Q: One loop of the target's binding site carries an aspartate, an acid on a surface studded with arginines. The target is a VapC family toxin from Isoptericola, the toxin half of a type II toxin-antitoxin system, and the binder is a nanobody. Every structure here, and every verdict of better or worse, is a computer prediction that no experiment has checked.
Target sequence: MTAVVDASILAEYLVGSDAGMTARRHFAAHDSDLHAPDHAFIEVMTVLRGWDLGGHVPSARLGSALEDLSIVPLRRWPVDRLRGRIWALRQNISAYDAGYIALAEQLDASLLTADRHLERAAERFSPCAVELIAASTGR
Starting nanobody: QVQLQESGGGLVQAGGSLRLSCAASGSSISNMLLGWYRQAPGKQRELVAVILGGRINYADSVKGRFTISRDNAKNTVYLQMDSLRPEDTAVYYCNAFDINSDEPGYWGQGTQVTVSS

Predicted structure:
């Protein structure tokens, strides 16, 4: 079964948090067939930056997470192909969140996230399956 | 290119039922994301129900009362509306989106549903 990952769960995975360890098991359950839209990569760096500035994760571990991001076996998708569906969702869902949902719809994939707001948006406005893993970093 | 035509709207008493139909022409809808939306006067258009393959989702306000379905052989999507309330009064729109395309989705012209108390 194919999975789409968002920035929240990908960041947890990269730093090896408790949520990241849980995510590893979920990834294995999807045969490690992982996908993300390209904007996930900017959002991951935004999450990691916030953890650095907030003192939640040691800087050395964040540096390692950035290196690991470049080698995660993750298929990347251009956002432009998703623009019609993102626009269709605009009344209820941010463009960032809609990108994850649109990709999950296109791939008939489960959406894996640590972000309750994204999980709720998907449950309310999309038929895609959603798997919420409780965040453990940055409380 | 897909053209959508809604039908089945009308006036119904609270507690009643209606079945909306959305007939598609131009292309098959079998692999499309299909949905019903509604817009009450002075309000934004809101999602009512969506279907993609075997997966279905409903707005909280209609869950348990409305059922989306489709008949691929007739190239038609349906909305069965039971236990109707005055709050369900709106123009109902059918939407079809080819998830493998970067084109905007297709919309019908809408059908009015009015629920009297």
């Amino acid at each position: 079964m194919t999975a789409v990952v968002d920035a929240s769960i990908l960041a947890e995975y990269l730093v090896g948090s408790d949520a990241g360890m849980t995510a590893r098991r979920h990834f294995a359950a999807h045969d490690s067939d992982l996908h993300a839209p390209d904007h996930a990569f900017i959002e991951v760096m935004t999450v990691l930056r916030g953890w650095d500035l907030g003192g939640h994760v040691p800087s050395a571990r964040l540096g390692s997470a950035l290196e690991d991001l470049s080698i995660v076996p993750l298929r990347r998708w251009p956002v432009d192909r998703l623009r019609g569906r993102i626009w269709a969702l605009r009344q209820n869902i941010s463009a960032y969140d809609a990108g994850y949902i649109a990709l999950a719809e296109q791939l008939d994939a489960s959406l894996l996230t640590a972000d309750r707001h994204l999980e709720r948006a998907a449950e309310r406005f999309s038929p895609c399956a959603v798997e919420l893993i409780a965040a453990s970093t940055g409380r | 290119q897909v053209q959508l035509q809604e039908s089945g709207g009308g006036l119904v008493q609270a507690g009643g039922s209606l079945r909306l139909s959305c007939a598609a022409s131009g292309s098959s809808i079998s692999n499309m994301l299909l949905g019903w939306y509604r817009q009450a006067p002075g309000k934004q258009r809101e999602l009512v129900a969506v279907i993609l393959g075997g997966r279905i989702n409903y707005a909280d306000s209609v869950k348990g009362r409305f059922t989306i379905s489709r008949d691929n052989a007739k190239n038609t999507v349906y909305l069965q509306m039971d236990s109707l309330r005055p709050e369900d009064t709106a123009v109902y729109y059918c939407n079809a989106f080819d998830i493998n395309s970067d084109e905007p989705g297709y919309w019908g012209q809408g059908t009015q549903v009015t629920v009297s108390s």
Numbering simply counts along each chain, not by an antibody scheme. The aspartate is the target's Asp108; near it lie Glu105, Gln106 and a stretch from Phe125 to Ala129. The parent is always the best design so far, at first the starting nanobody. Round one changes CDR2: does the mutation Asn57 to Leu bring about stronger binding than the parent's?

A: Yes, much stronger binding is predicted. The starting nanobody has no reliably predicted placement on the target, so Asn57 has no contacts to describe. With Leu57 a confident pose appears, and the new side chain rests against the target's Phe125, Ser126 and Pro127. A plausible reason is that a greasy side chain suits the nonpolar Phe125 and Pro127 better than a polar amide does. Leu57 joins the parent.

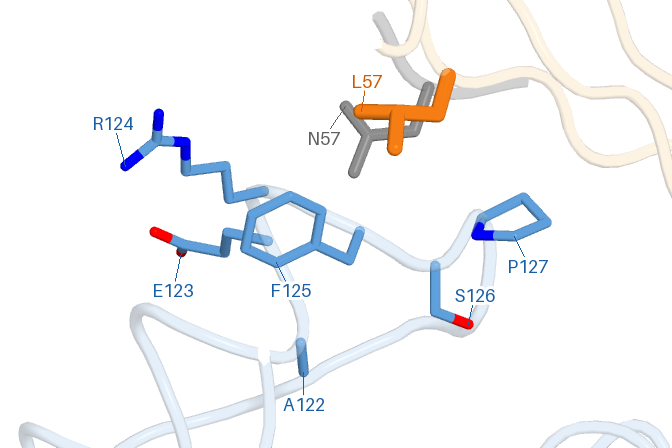
Close-up of Asn57 to Leu, with the old side chain in gray, the new one in orange and target residues, including Phe125, Ser126 and Pro127, in blue. Throughout, dashed lines are the polar contacts of just the one model drawn; the text follows the consensus of the predictions, so the two can differ.

Q: The next round makes three mutations: Leu57 back to Asn in CDR2, plus Ile99 to Val and Asp102 to Asn in CDR3. Following them, how does the binder compare with the parent?

A: It is predicted to bind worse. Asn57 swaps Leu57's nonpolar contacts for hydrogen bonds to the backbone of the target's Glu123 and Ser126. Val99 keeps the backbone hydrogen bond that Ile99 makes to Gln106 and also touches Glu105. Asp102 forms a salt bridge with the target's Arg83; Asn102 still touches Arg83, and Arg81 too, but being uncharged it cannot keep that bridge. That loss may contribute, though three mutations arrive together and none can be blamed alone. The parent keeps Leu57, Ile99 and Asp102.

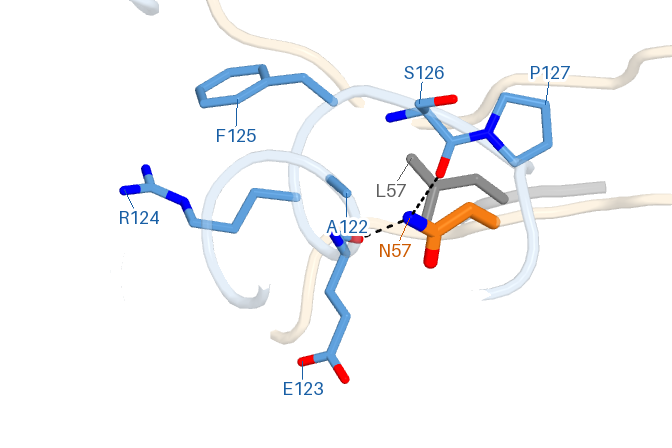
Close-up of Leu57 to Asn beside target residues Glu123, Phe125, Ser126 and Pro127.

Q: Now CDR3 alone: Phe97 to Met, with Ile99 to Val and Asp102 to Asn again. Would this variant bind the target less well than the parent?

A: Yes, less well, by prediction. Met97 touches the same target residues as Phe97: Gly84, Arg85 and Ala88. Val99 again holds Gln106 and meets Glu105. Asn102 reaches the backbone of Asp80 with a hydrogen bond and lies against Arg81 and Arg83, but the salt bridge with Arg83 is gone. Losing that charge pairing may matter here as well, yet the round doesn't separate it from the other two mutations. The parent stands.

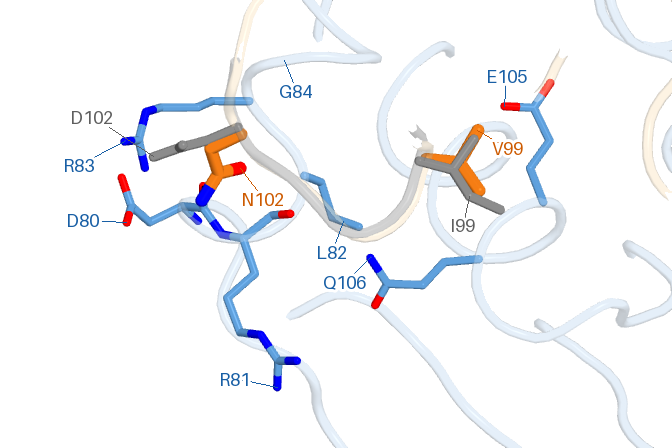
Close-up of Asp102 to Asn and Ile99 to Val, with target residues Asp80, Arg81, Arg83, Glu105 and Gln106.

Q: What about a single CDR3 mutation, Asn100 to Phe? Does it bring about stronger binding than the parent's?

A: No; the predicted binding is about the same. Asn100 makes only glancing contact with the target's Arg81 and Gln106. Phe100 settles against Gln106, and neighboring Ile99 gains contact with Glu105 and Gln106. The added contacts don't show up as a better ranking, and nothing in them explains why. Asn100 stays in the parent.

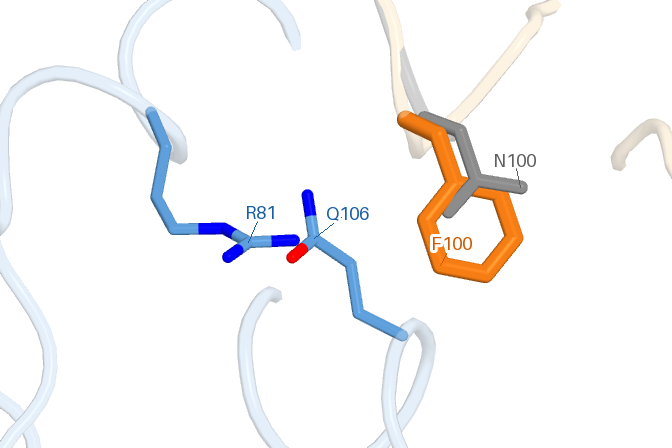
Close-up of Asn100 to Phe, with target residues Arg81 and Gln106.

Q: Back in CDR2, Gly53 has no lasting contact with the target. Following Gly53 to Arg, how does the binder compare with the parent?

A: It is predicted to bind better. Arg53 forms a salt bridge with the target's Asp108, lies against it, and hydrogen-bonds to the backbone of Glu105 and Gln106. Elsewhere, Asp102 picks up contact with Arg81. The likely reason is charge: a positive side chain now faces an acid where glycine offers no side chain at all. Arg53 is carried forward with Leu57.

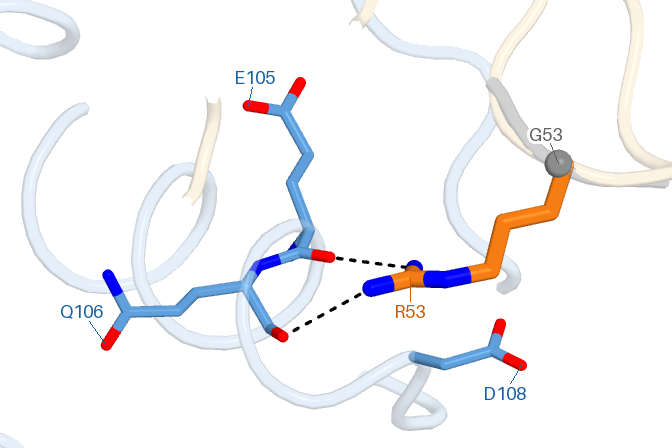
Close-up of Gly53 to Arg, with target residues Glu105, Gln106 and Asp108.

Q: Another CDR2 position, Arg55, also forms a salt bridge with Asp108 and touches the target's Pro127 and Cys128. Would the Arg55 to Asp variant bind less well than the parent?

A: Yes, far less well, according to the prediction, and the confident placement disappears. Asp55 reverses the charge, so it would probably repel Asp108 where arginine attracts it. Arg55 stays.

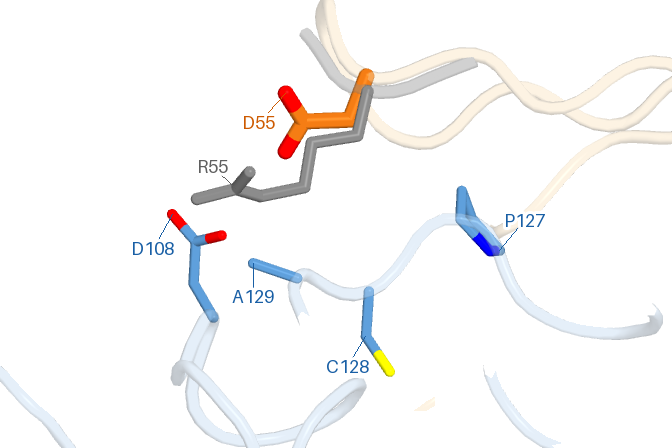
Close-up of Arg55 to Asp, the variant laid onto the earlier design's pose, with target residues Asp108, Pro127, Cys128 and Ala129.

Q: Three mutations come next: Leu52 to Phe and Leu57 to Phe in CDR2, and Asp102 to Thr in CDR3. Do they bring about stronger binding than the parent's?

A: No, binding is predicted to weaken greatly, and no dependable pose remains. In the parent, Leu52 touches the target's Glu105, Leu57 covers Phe125, Ser126 and Pro127, and Asp102 pairs with Arg83 while touching Arg81. Threonine has no charge to offer Arg83, and the two phenylalanines are bulkier than the leucines they replace. Either change might hurt, but the round can't say which does. All three parent residues remain.

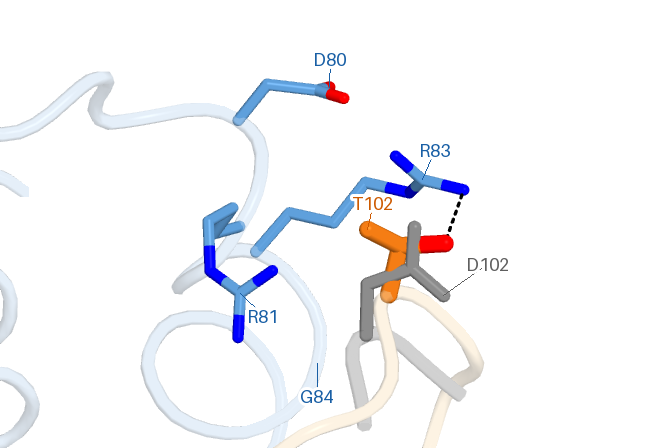
Close-up of Asp102 to Thr, with target residues Asp80, Arg81, Arg83 and Gly84.

Q: Now Arg53 to Ser in CDR2, with Ile99 to Gln and Asn100 to Tyr in CDR3. Following these, how does the binder compare with the parent?

A: It is predicted to bind far worse, and it sits differently on the target. Ser53 makes no lasting contact, so Arg53's salt bridge and hydrogen bonds vanish. Gln99 now bonds to the backbone of the target's Val72 and pairs backbone to backbone with Arg76, while Tyr100 touches and hydrogen-bonds to Arg76. Giving up the charge pairing with Asp108 may be part of the cost, but the mutations are not tested apart. The parent is unchanged.

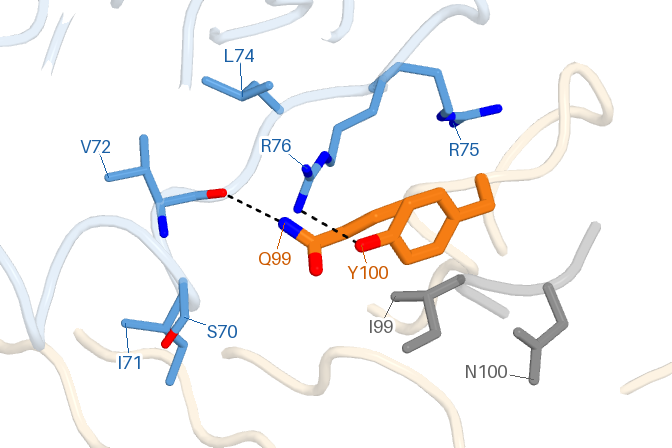
Close-up of Ile99 to Gln and Asn100 to Tyr, the old binder laid onto the new pose, with target residues including Val72 and Arg76.

Q: Position 55 again, this time with a large aromatic: would the Arg55 to Trp variant bind less well than the parent?

A: Yes, far less well, the prediction says, and again without a confident pose. Tryptophan could offer nonpolar surface to Pro127, but it has no positive charge for the target's Asp108. Losing that charge is the likeliest reason, and it fits the aspartate result too. Arg55 stays.

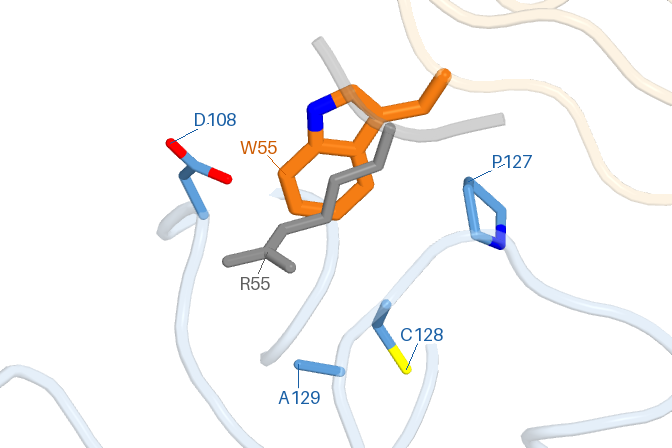
Close-up of Arg55 to Trp, with target residues Asp108, Pro127, Cys128 and Ala129.

Q: And Leu57 to Tyr, on its own? Does it bring about stronger binding than the parent's?

A: No, much weaker binding is predicted, and the confident pose is lost. Leu57 lies against the target's Phe125, Ser126 and Pro127. Tyrosine is larger and carries a polar hydroxyl, so it may not suit the place that the compact, greasy leucine fills. Leu57 stays.

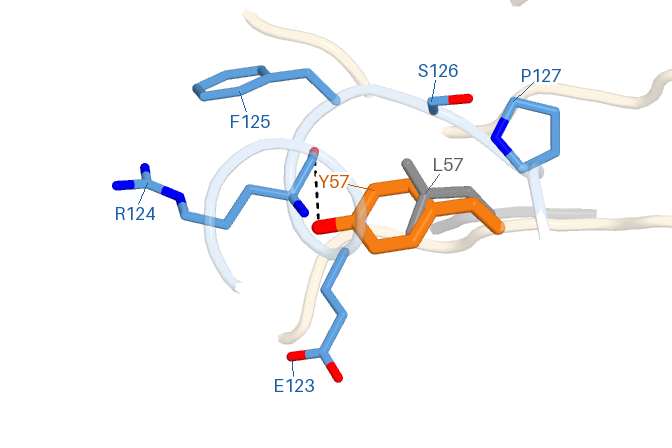
Close-up of Leu57 to Tyr, with target residues Glu123, Arg124, Phe125, Ser126 and Pro127.

Q: One more mutation at position 55: following Arg55 to Pro, how does the binder compare with the parent?

A: It is predicted to bind far worse, though this time a pose survives. Pro55 still touches the target's Pro127 but loses Cys128 and the salt bridge with Asp108. Nearby, Arg53 loses its hydrogen bonds to the backbone of Glu105 and Gln106 and its close contact with Asp108; Ile99's new contact with Gln106 doesn't make up for this. Once more, the missing positive charge is a reasonable explanation. The parent keeps Arg55.

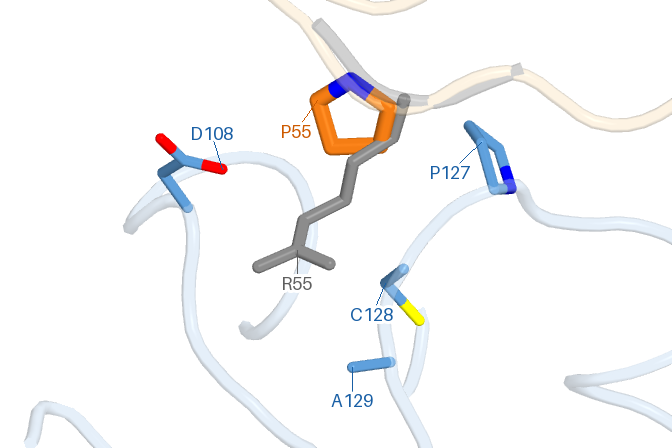
Close-up of Arg55 to Pro, with target residues Asp108, Pro127, Cys128 and Ala129.

Q: In CDR3, Ser101 only grazes the target's Arg81. Would the Ser101 to Asp variant bind less well than the parent?

A: No, about as well, by prediction. Asp101 also just grazes Arg81 and forms no salt bridge with it, while Ile99 gains contact with Gln106. A side chain that hardly meets the target probably has little influence, even when its charge changes. Ser101 stays.

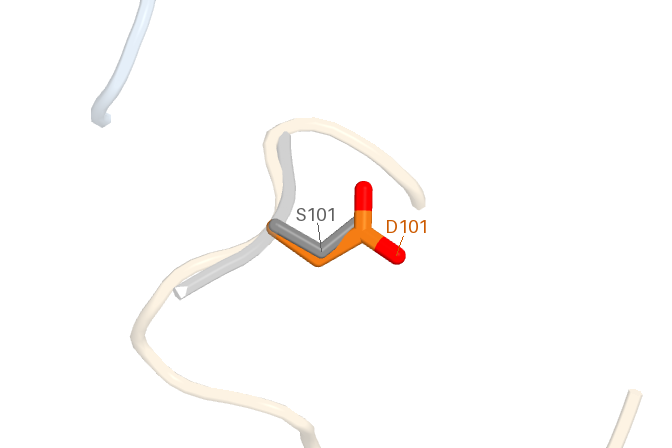
Close-up of Ser101 to Asp, where no target residue is close enough to be drawn.

Q: Three CDR3 mutations together: Asn100 to Phe, Asp102 to Asn and Gly105 to Pro. Do they bring about stronger binding than the parent's?

A: Yes, stronger binding is predicted. Phe100 lies against the target's Gln106, and Ile99 gains contact with Glu105 and Gln106. Asn102 gives up the salt bridge with Arg83 and the contact with Arg81, keeping only contact with Arg83. The binder's Pro105 lightly meets Ala88, which Gly105 does not reach, while Leu33 in CDR1 loses Arg85. The extra nonpolar contact may outweigh the lost charge pairing, but the credit can't be divided; Phe100 alone made no clear difference in an earlier parent. All three mutations are carried forward.

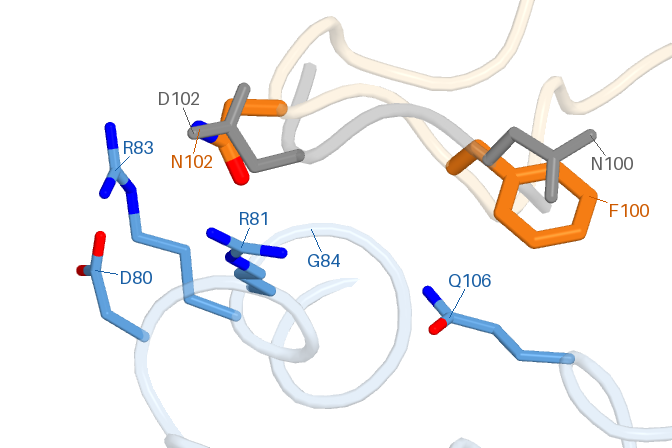
Close-up of Asp102 to Asn and Asn100 to Phe, with target residues Arg81, Arg83 and Gln106.

Q: On that parent, take Arg53 to Lys in CDR2, with Ile99 to Glu and Phe100 to Trp in CDR3. How does the binder compare?

A: It is predicted to bind far worse, with no trustworthy pose. The parent's Arg53 pairs with the target's Asp108 and bonds to the backbone of Glu105, Ile99 touches Glu105 and Gln106, and Phe100 covers Gln106. Lysine keeps the positive charge, but Glu99 would bring a negative one near the target's Glu105, a possible source of repulsion. The round doesn't isolate it. The parent stays as it is.

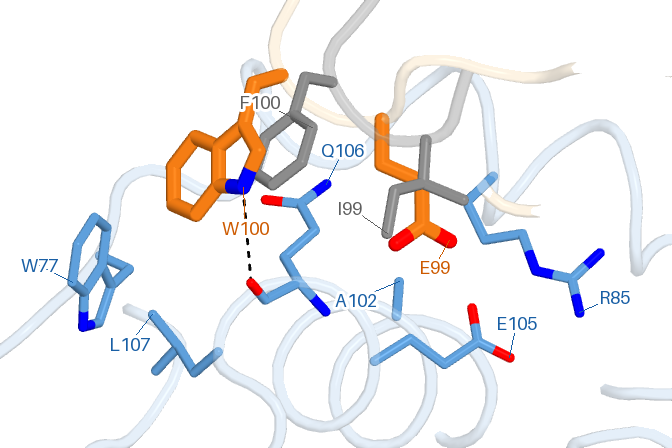
Close-up of Ile99 to Glu and Phe100 to Trp, with target residues including Glu105 and Gln106.

Q: Next, Gly54 to Ser in CDR2, with Phe97 to Gln and Pro105 to Glu in CDR3. Would this variant bind less well than the parent?

A: No, it is predicted to bind better. Ser54, like Gly54, has no lasting contact. Gln97 still touches the target's Arg85 and adds a hydrogen bond to the backbone of Gly84, something phenylalanine's side chain cannot do. The binder's Glu105 makes fuller contact with Ala88 than Pro105 does, and Leu33 meets Arg85 again. The new hydrogen bond may help, but the three mutations are not separated. All are carried forward.

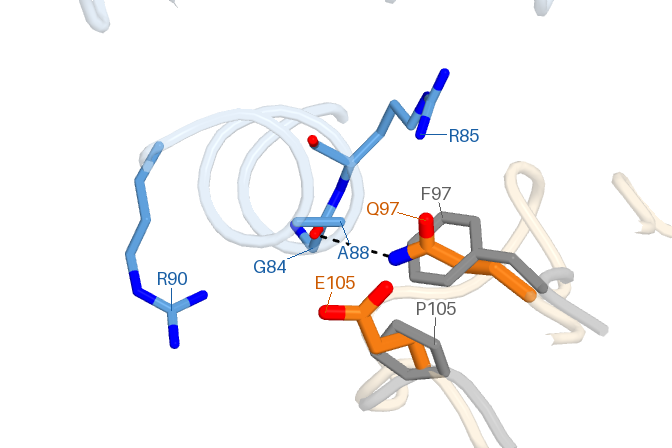
Close-up of Phe97 to Gln and Pro105 to Glu, with target residues Gly84, Arg85, Ala88 and Arg90.

Q: Which design ends up as the best, and what does this target want from a binder?

A: The best is this last one, predicted to bind far better than the starting nanobody.
Final nanobody: QVQLQESGGGLVQAGGSLRLSCAASGSSISNMLLGWYRQAPGKQRELVAVILRSRILYADSVKGRFTISRDNAKNTVYLQMDSLRPEDTAVYYCNAQDIFSNEPEYWGQGTQVTVSS

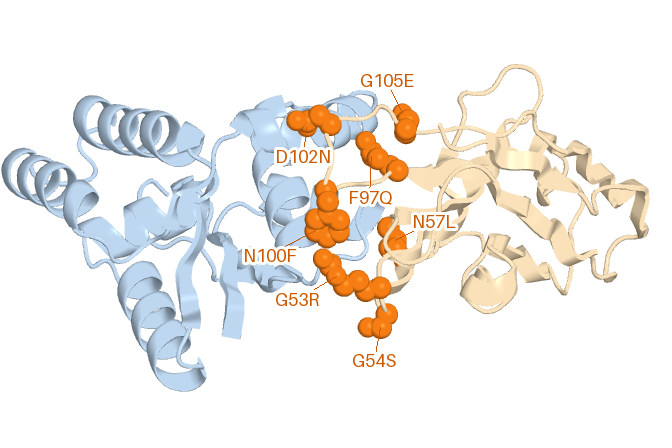
The whole final complex, with the target in pale blue, the binder in pale orange and the side chains that differ from the start as orange spheres.

The predictions favor two anchors in CDR2. One is positive charge facing the target's Asp108. Arg55 is the firmest case, since Asp, Trp and Pro each fail there alone; Arg53 beats glycine alone, while Ser and Lys appear only in losing combinations. The other is a compact, greasy side chain at 57 against Phe125 and Pro127: leucine far outdoes the original asparagine, and tyrosine fails alone.

CDR3 is less settled. Ile99 is best left in place, since Val, Gln and Glu all appear in losing groups, though never alone. Phe100 against Gln106, Gln97 at Gly84 and Arg85, and Glu105 against Ala88 all belong to the best design, but their separate worth is unproven. Position 102 stays open: Asn appears in both losing and winning groups. Position 101 seems to matter little.

What to avoid, then, is removing the positive charge at 55 or putting a bulky aromatic at 57.